Q: The target is the chemoreceptor glutamine deamidase CheD from Thermodesulfobacteriales, or possibly one domain of it.

Its sequence is: MKPLLVEQGTFRITRSAEEVLYTKNLGACVAVGFLDQESGVAALVEYILPEKRGLKTPEGFPAFFAEEGLPLVVEEFKKQGGDPSRAKVVVAGGGRFKKSPRWLDIGSKNLAAARFFLRRLGILPLAEKTGLPFPQRMEVSLKGGIRVHTLDQVESW

The starting minibinder, 70 residues long, is: MSVEEILYAGAQALKNIGPDDEEEAVKVMEIIIKALREYLKEQGISDKALEKLSDEDLEELARILLGIDN

Folding the sequences together gives this model.
């Protein structure tokens, strides 16, 4: 198995049964995993902030903002033969490791963005493992499914 | 003071600065930007990603997050 790191603000897509897409600790960032077993396409995106607004998208970070990253990874997923309407989709991250005031809670803002933009793309996640005060990371592969590690526990889909 | 307290106090100070006190508004915003970088790092945003955000980007983000209309 060849591990391929999905860095913050980026995404990856694979059609190889030998590749595992993975994130490091998500913190307040959000990861979304996509798996279409029938077409053999897997994708994983990790975004940092919800909306671009007046900001410029940083070079090398096509998924810095959920607003741009989520449509982009879904478009590329489709181009690779994936069907988002039948794909397993799982959301993780948006962690709250320290109690932040509501107006400054980046994790909660990122979670709201995931729900908003995925709905606009016609995608209803199979599961959300989000908003927790524990370290989280995600893996996606054709052989292993979508896996979310929360502290020392693992959930699979 | 925590970075969250600095951000809140900075936002309140900025709201009370008149249009003729541009120099003071710049100094307060510089304090806000510095605190915001530290806050984002504490939230797990990597140094690589933070380095891509200019002070102008962080000023805009601060206004969005803290509800500053200026």
């Amino acid at each position: 198995m060849k591990p391929l790191l999905v860095e913050q603000g980026t995404f990856r897509i694979t059609r190889s049964a030998e590749e595992v897409l993975y994130t490091k600790n998500l913190g307040a960032c959000v990861a979304v995993g996509f798996l279409d077993q029938e077409s053999g396409v897997a994708a994983l995106v990790e975004y940092i902030l919800p909306e671009k607004r007046g900001l410029k998208t940083p070079e090398g970070f096509p998924a810095f903002f959920a607003e741009e990253g989520l449509p982009l990874v879904v478009e590329e997923f489709k181009k690779q033969g994936g069907d988002p309407s039948r794909a397993k989709v799982v959301v993780a991250g948006g962690g709250r490791f320290k109690k932040s005031p509501r107006w400054l809670d980046i994790g909660s803002k990122n979670l709201a963005a995931a729900r908003f933009f995925l709905r606009r793309l016609g995608i209803l996640p199979l599961a959300e493992k989000t908003g927790l005060p524990f370290p989280q990371r995600m893996e996606v592969s054709l052989k292993g499914g979508i896996r979310v590690h929360t502290l020392d526990q693992v959930e699979s889909w | 003071m925590s970075v969250e307290e600095i951000l809140y106090a900075g936002a309140q100070a900025l709201k009370n600065i008149g249009p003729d006190d541009e120099e003071e508004a710049v100094k307060v915003m510089e304090i806000i930007i510095k605190a915001l970088r530290e806050y984002l790092k504490e939230q797990g945003i990597s140094d690589k990603a933070l380095e891509k955000l200019s002070d102008e980007d962080l000023e805009e983000l601060a206004r969005i997050l803290l509800g500053i209309d200026n």

What is the site like?

A: It is mostly loops. Target Gln8, Ile48, Phe61 and Phe64 meet the binder's third helix and flanking loops, while target Arg53 and Leu55 meet helix 4. The target stretch from Ser100 to Lys109, which includes Trp103, faces helices 1, 2 and 4. All structures and binding outcomes here are computed predictions, not measurements.

Q: With the starting design as the baseline, would skipping I64V mean missing a better binder?

A: No, it is predicted to bind about the same. Binder Ile64, in helix 4, rests against target Arg53, and valine keeps that contact with one carbon fewer. The baseline is unchanged.

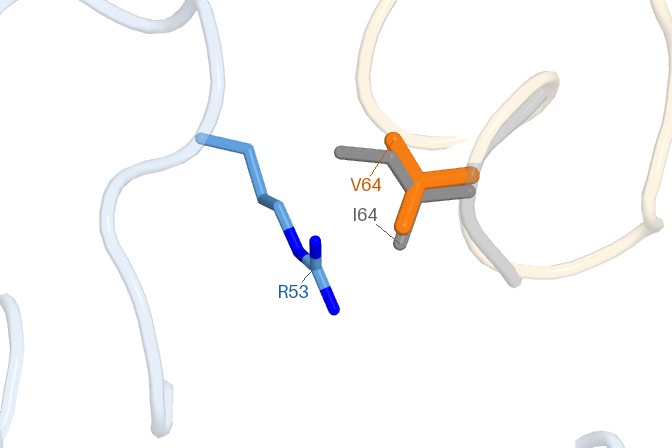
I64V beside target Arg53, with the old side chain gray, the new one orange and target residues blue. Each close-up shows one of several predicted models, with close polar atoms joined by dashes; only those that persist from model to model count as bonds in the text.

Q: Can K52F+E60I+L66M be regarded as beneficial?

A: No, it is inconsequential in the predictions. Binder position 52 still lies against target Pro58 and Phe61, and position 66 against target Trp103. Binder Ile60 keeps target Leu55 but loses Gly54. The more hydrophobic side chains find no new partners, and the baseline stays.

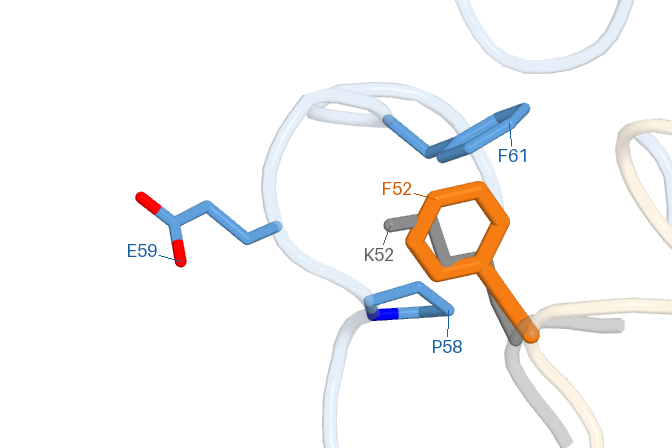
K52F with target Pro58, Glu59 and Phe61.

Q: What is the likely consequence of A49H for target engagement?

A: Far weaker engagement is predicted. Binder Ala49, in helix 3, sits against target Phe61. With histidine, the binder cannot be placed reliably, so there are no new contacts to interpret. Crowding by the larger ring is one possibility.

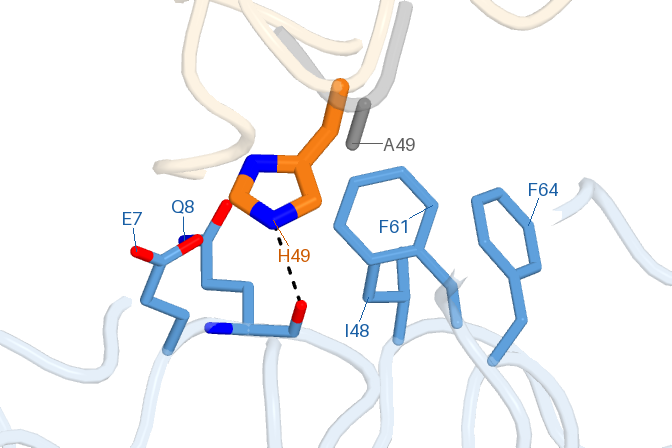
A49H with target Glu7, Gln8, Ile48, Phe61 and Phe64.

Q: Is binding preserved in the L40E design?

A: No, predicted binding is greatly reduced, and the binder docks differently. Binder Leu40, in helix 2, only grazes target Ile106, and glutamate makes no consistent target contact. So small a lost contact explains little; perhaps a charge here disturbs the binder's own packing.

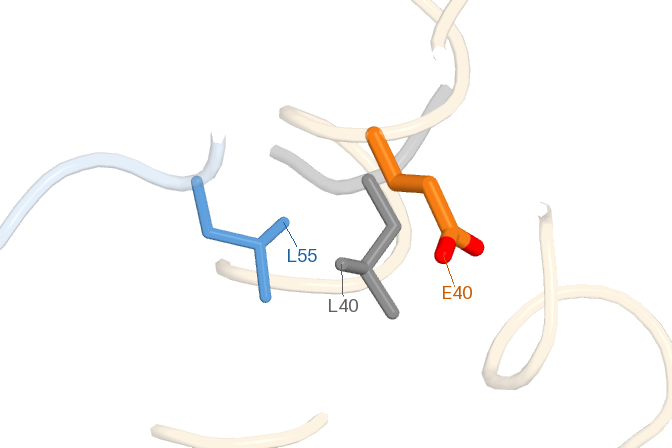
L40E with target Leu55, the old binder superimposed on the new pose.

Q: Relative to the baseline, is I64N a tighter or a looser binder?

A: Tighter, as modelled. Like isoleucine, binder Asn64 leans on target Arg53, but it also forms a hydrogen bond to that residue's backbone. Since valine makes no difference here, the amide's bond is a likelier cause than simply trimming the side chain. This design becomes the baseline.

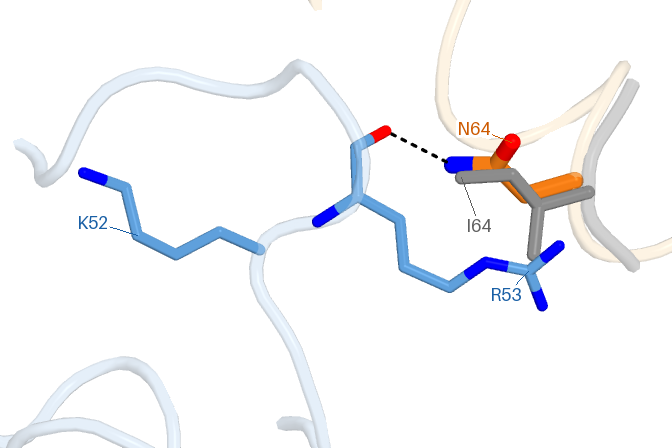
I64N with target Lys52 and Arg53.

Q: On this new baseline, would passing over A49H mean missing a better binder?

A: No, predicted binding falls sharply. Binder His49 keeps target Phe61, reaches Ile48, and hydrogen-bonds to both the backbone and side chain of target Gln8. However, binder Ser46 loses a hydrogen bond to that same glutamine. The histidine seems to win its contacts by disrupting a better arrangement.

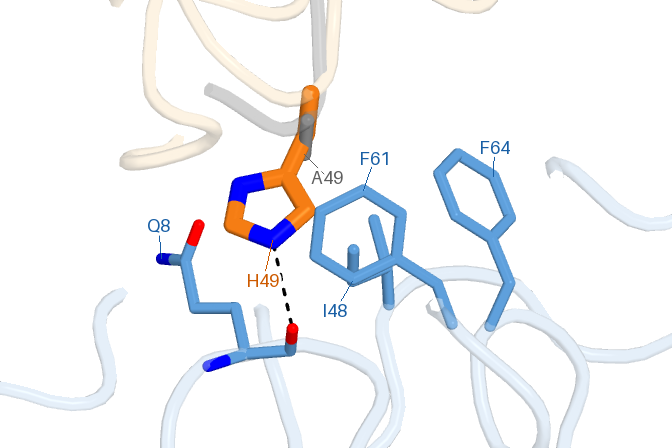
A49H with target Gln8, Ile48, Phe61 and Phe64.

Q: Does Y39R count as beneficial?

A: No, it is predicted to be detrimental. Binder Tyr39, in helix 2, hydrogen-bonds to target Ser100 and the Leu104 backbone while lying against Leu104 and Ile106. Arginine keeps the Ser100 bond and Leu104 packing but loses the rest. Binder Gln43 picks up a bond to that backbone, and nearby contacts shift, apparently without making up for an aromatic ring on this hydrophobic patch.

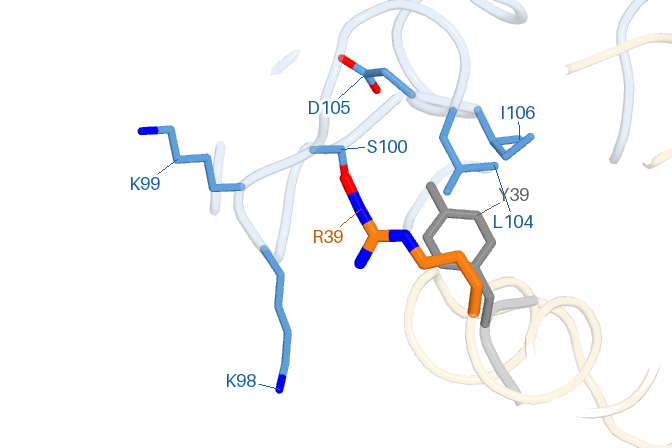
Y39R with target residues including Ser100, Leu104 and Ile106.

Q: What should Y8D+L50I+L66M do to engagement?

A: Stronger engagement is expected. In helix 1, binder Tyr8 simply rests on target Trp103, whereas Asp8 hydrogen-bonds to it and touches target Pro101. Binder Met66 keeps leucine's contact with the tryptophan, and position 50 has no lasting target contact either way. Binder Leu7, Ala11 and Leu65 also close around Trp103, though one contact each with target Leu104 and Ile106 disappears.

A carboxylate suits the indole NH of tryptophan, but no design isolates that substitution. All three carry forward into the baseline, alongside I64N.

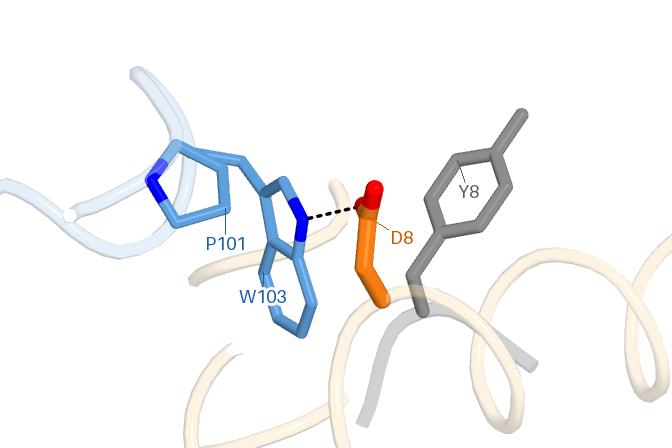
Y8D with target Pro101 and Trp103.

Q: Is binding preserved when A49H is made in that background?

A: No, it is reduced in the prediction. Where alanine meets only target Phe61, histidine adds target Gln8, Ile48 and Phe64, with a bond to the Gln8 backbone. Binder Ser46 again loses a hydrogen bond to Gln8, suggesting the same poor trade.

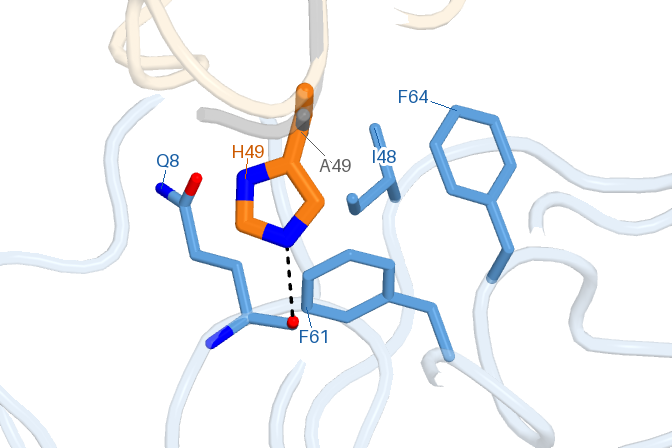
A49H among target Gln8, Ile48, Phe61 and Phe64.

Q: Is N16A+E30K+A49H tighter or looser than the baseline?

A: Looser, by prediction. Binder positions 16 and 30, in helices 1 and 2, have no regular contact with the target before or after. Binder His49 makes the same contacts as it does alone, at the same cost to Ser46, so it is the likely cause.

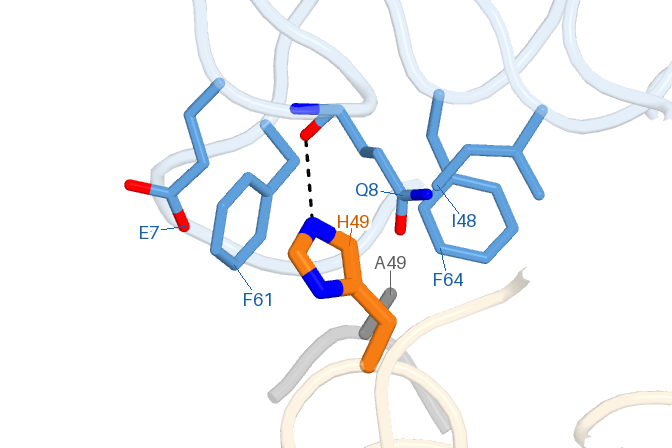
A49H near target Glu7, Gln8, Ile48, Phe61 and Phe64.

Q: Would leaving out A49N+K52L+M66L mean overlooking a better binder?

A: No, computed binding declines. Binder Asn49 gives up target Phe61 for Ile48, Phe64 and a hydrogen bond to Gln8. Binder Leu52 and Leu66 keep their predecessors' partners. Position 49 changes its contacts most, but this design cannot separate the three effects.

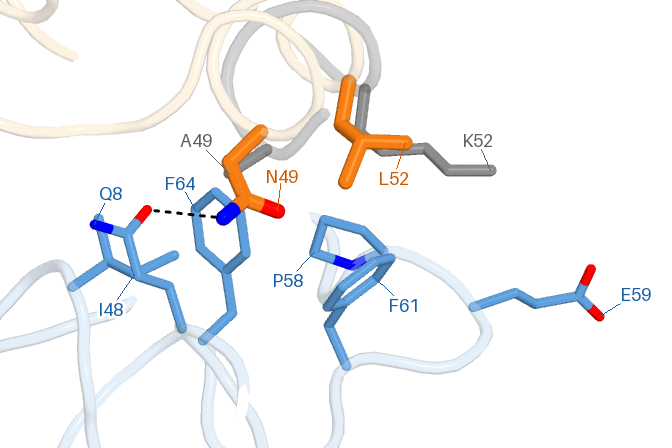
A49N and K52L with target Gln8, Ile48, Pro58, Glu59, Phe61 and Phe64.

Q: Is K52L beneficial on its own?

A: No, its predicted effect is negligible, so it is not kept. In helix 3, leucine covers target Pro58 and Phe61 as lysine does, although binder Ala49 loses touch with Phe61. The charge appears dispensable, which points to A49N, M66L or the combination as the previous design's problem.

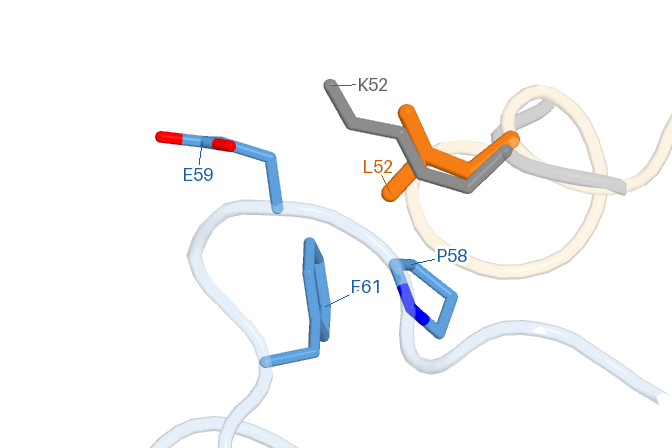
K52L with target Pro58, Glu59 and Phe61.

Q: What consequence is expected from D8T+E42Q+Q43R?

A: Probably no change in modelled engagement, and the baseline stands. Binder Thr8 loses the hydrogen bond to target Trp103 and only brushes it and Pro101. In helix 2, positions 42 and 43 let go of target Phe97, but binder Arg43 retains the backbone-to-backbone bond with target Ala28, which needs no particular side chain. The contacts do not explain why these losses are tolerated, and they caution against crediting binder Asp8 alone for the earlier gain.

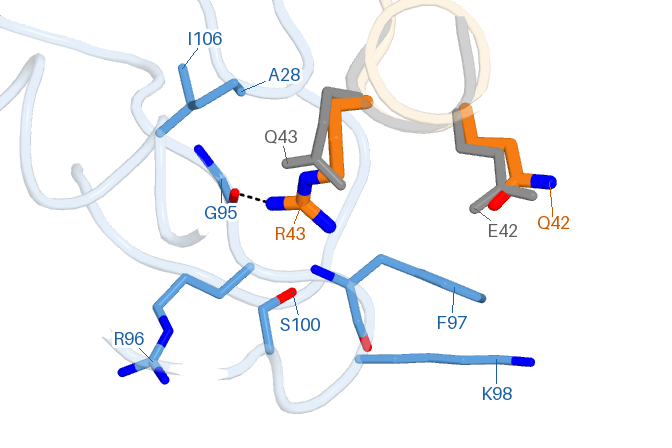
Q43R and E42Q with target residues including Ala28 and Phe97.

Q: Does the L7Y design preserve binding?

A: No, predicted binding drops steeply. Binder Leu7, in helix 1, fits against target Trp103 and Leu104, and tyrosine keeps only the tryptophan. Binder Asp8 and Ala11 lose their target contacts too, suggesting that the bulkier ring pries this helix away.

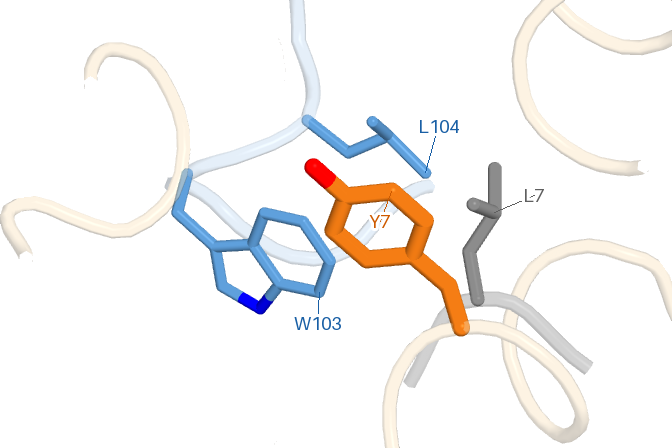
L7Y with target Trp103 and Leu104.

Q: Against the baseline, is D8H+I45N+A49Y tighter or looser?

A: Much looser, according to the prediction. In the baseline, binder Asp8 engages target Pro101 and Trp103, binder Ile45 reaches from a loop to target Ile48, and binder Ala49 meets target Phe61. The new design has no trustworthy placement, so contacts cannot show which substitution is responsible.

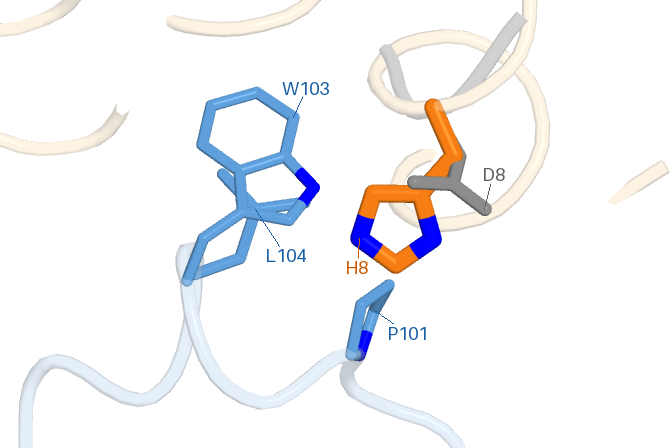
D8H with target Pro101, Trp103 and Leu104, the variant superimposed on the earlier design's pose.

Q: Would omitting Q43R+I45N+K48E cost a better binder?

A: No, it is expected to bind far more weakly. The original binder residues contact target Ala28 and Phe97, Ile48, and Phe61, respectively, while the new complex is too uncertain to read. Q43R is tolerated in another combination, so suspicion falls on the polar residue at 45 or the charge reversal at 48.

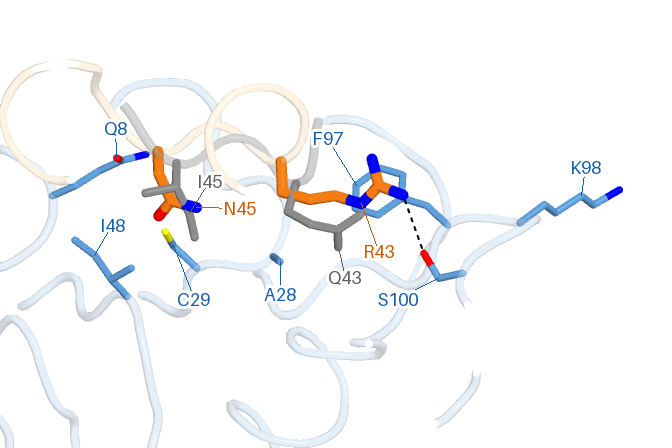
Q43R and I45N with target residues including Gln8, Ala28, Ile48 and Phe97.

Q: Can D8E+I45K+K52Y be considered beneficial?

A: No, it is predicted to be strongly detrimental. Binder Glu8 and Tyr52 retain the contacts at their positions, but Lys45 leaves target Ile48 and only skims target Gln8 and Asn25. Losing that hydrophobic pairing is a plausible cause that also fits both I45N designs, though position 45 never changes alone.

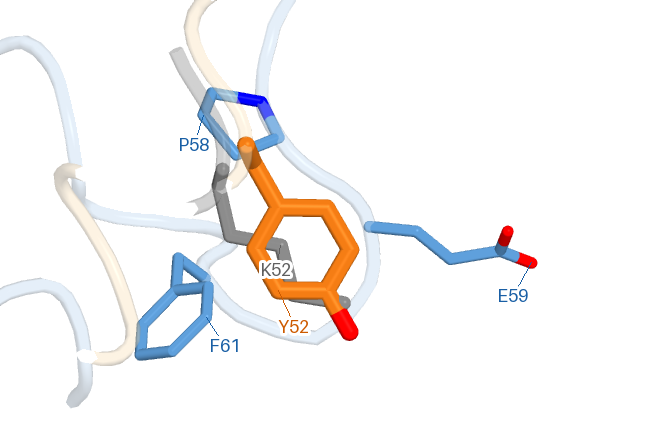
K52Y with target Pro58, Glu59 and Phe61.

Q: Which design is best overall?

A: The one carrying Y8D+L50I+I64N+L66M. It is predicted to bind better than the start, with a confidently modelled interface.

Its sequence is: MSVEEILDAGAQALKNIGPDDEEEAVKVMEIIIKALREYLKEQGISDKAIEKLSDEDLEELARNLMGIDN

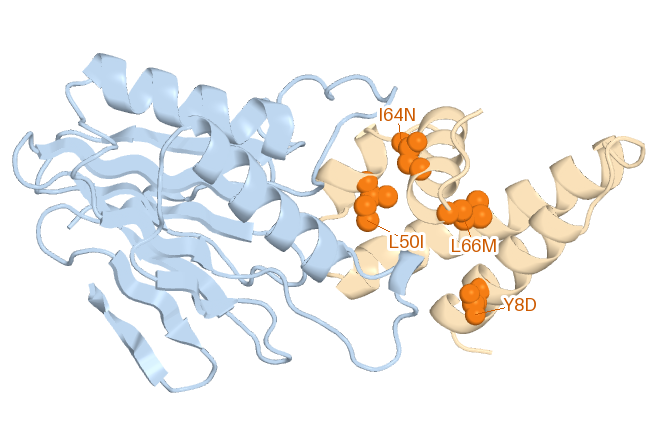
The whole final complex, with the target pale blue, the binder pale orange and side chains that differ from the start as orange spheres.

Q: What does this target want from a binder?

A: The predictions favor hydrophobic packing supported by well-placed hydrogen bonds. Single substitutions support leucine at binder position 7 against target Trp103 and Leu104, tyrosine at 39 across target Ser100, Leu104 and Ile106, and asparagine at 64 for the target Arg53 backbone. They also favor a small alanine at 49, apparently leaving binder Ser46 room to bond with target Gln8.

Combined substitutions suggest, less firmly, keeping binder Ile45 hydrophobic against target Ile48 and surrounding target Trp103 with binder Asp8, Ala11, Leu65 and Met66. Binder position 52 seems to accept either lysine or a hydrophobic side chain.

The predictions disfavor extra bulk at binder positions 7 and 49, arginine at 39, glutamate at 40, and probably polar or charged residues at 45. Added contacts are no guarantee of improvement when they displace existing ones.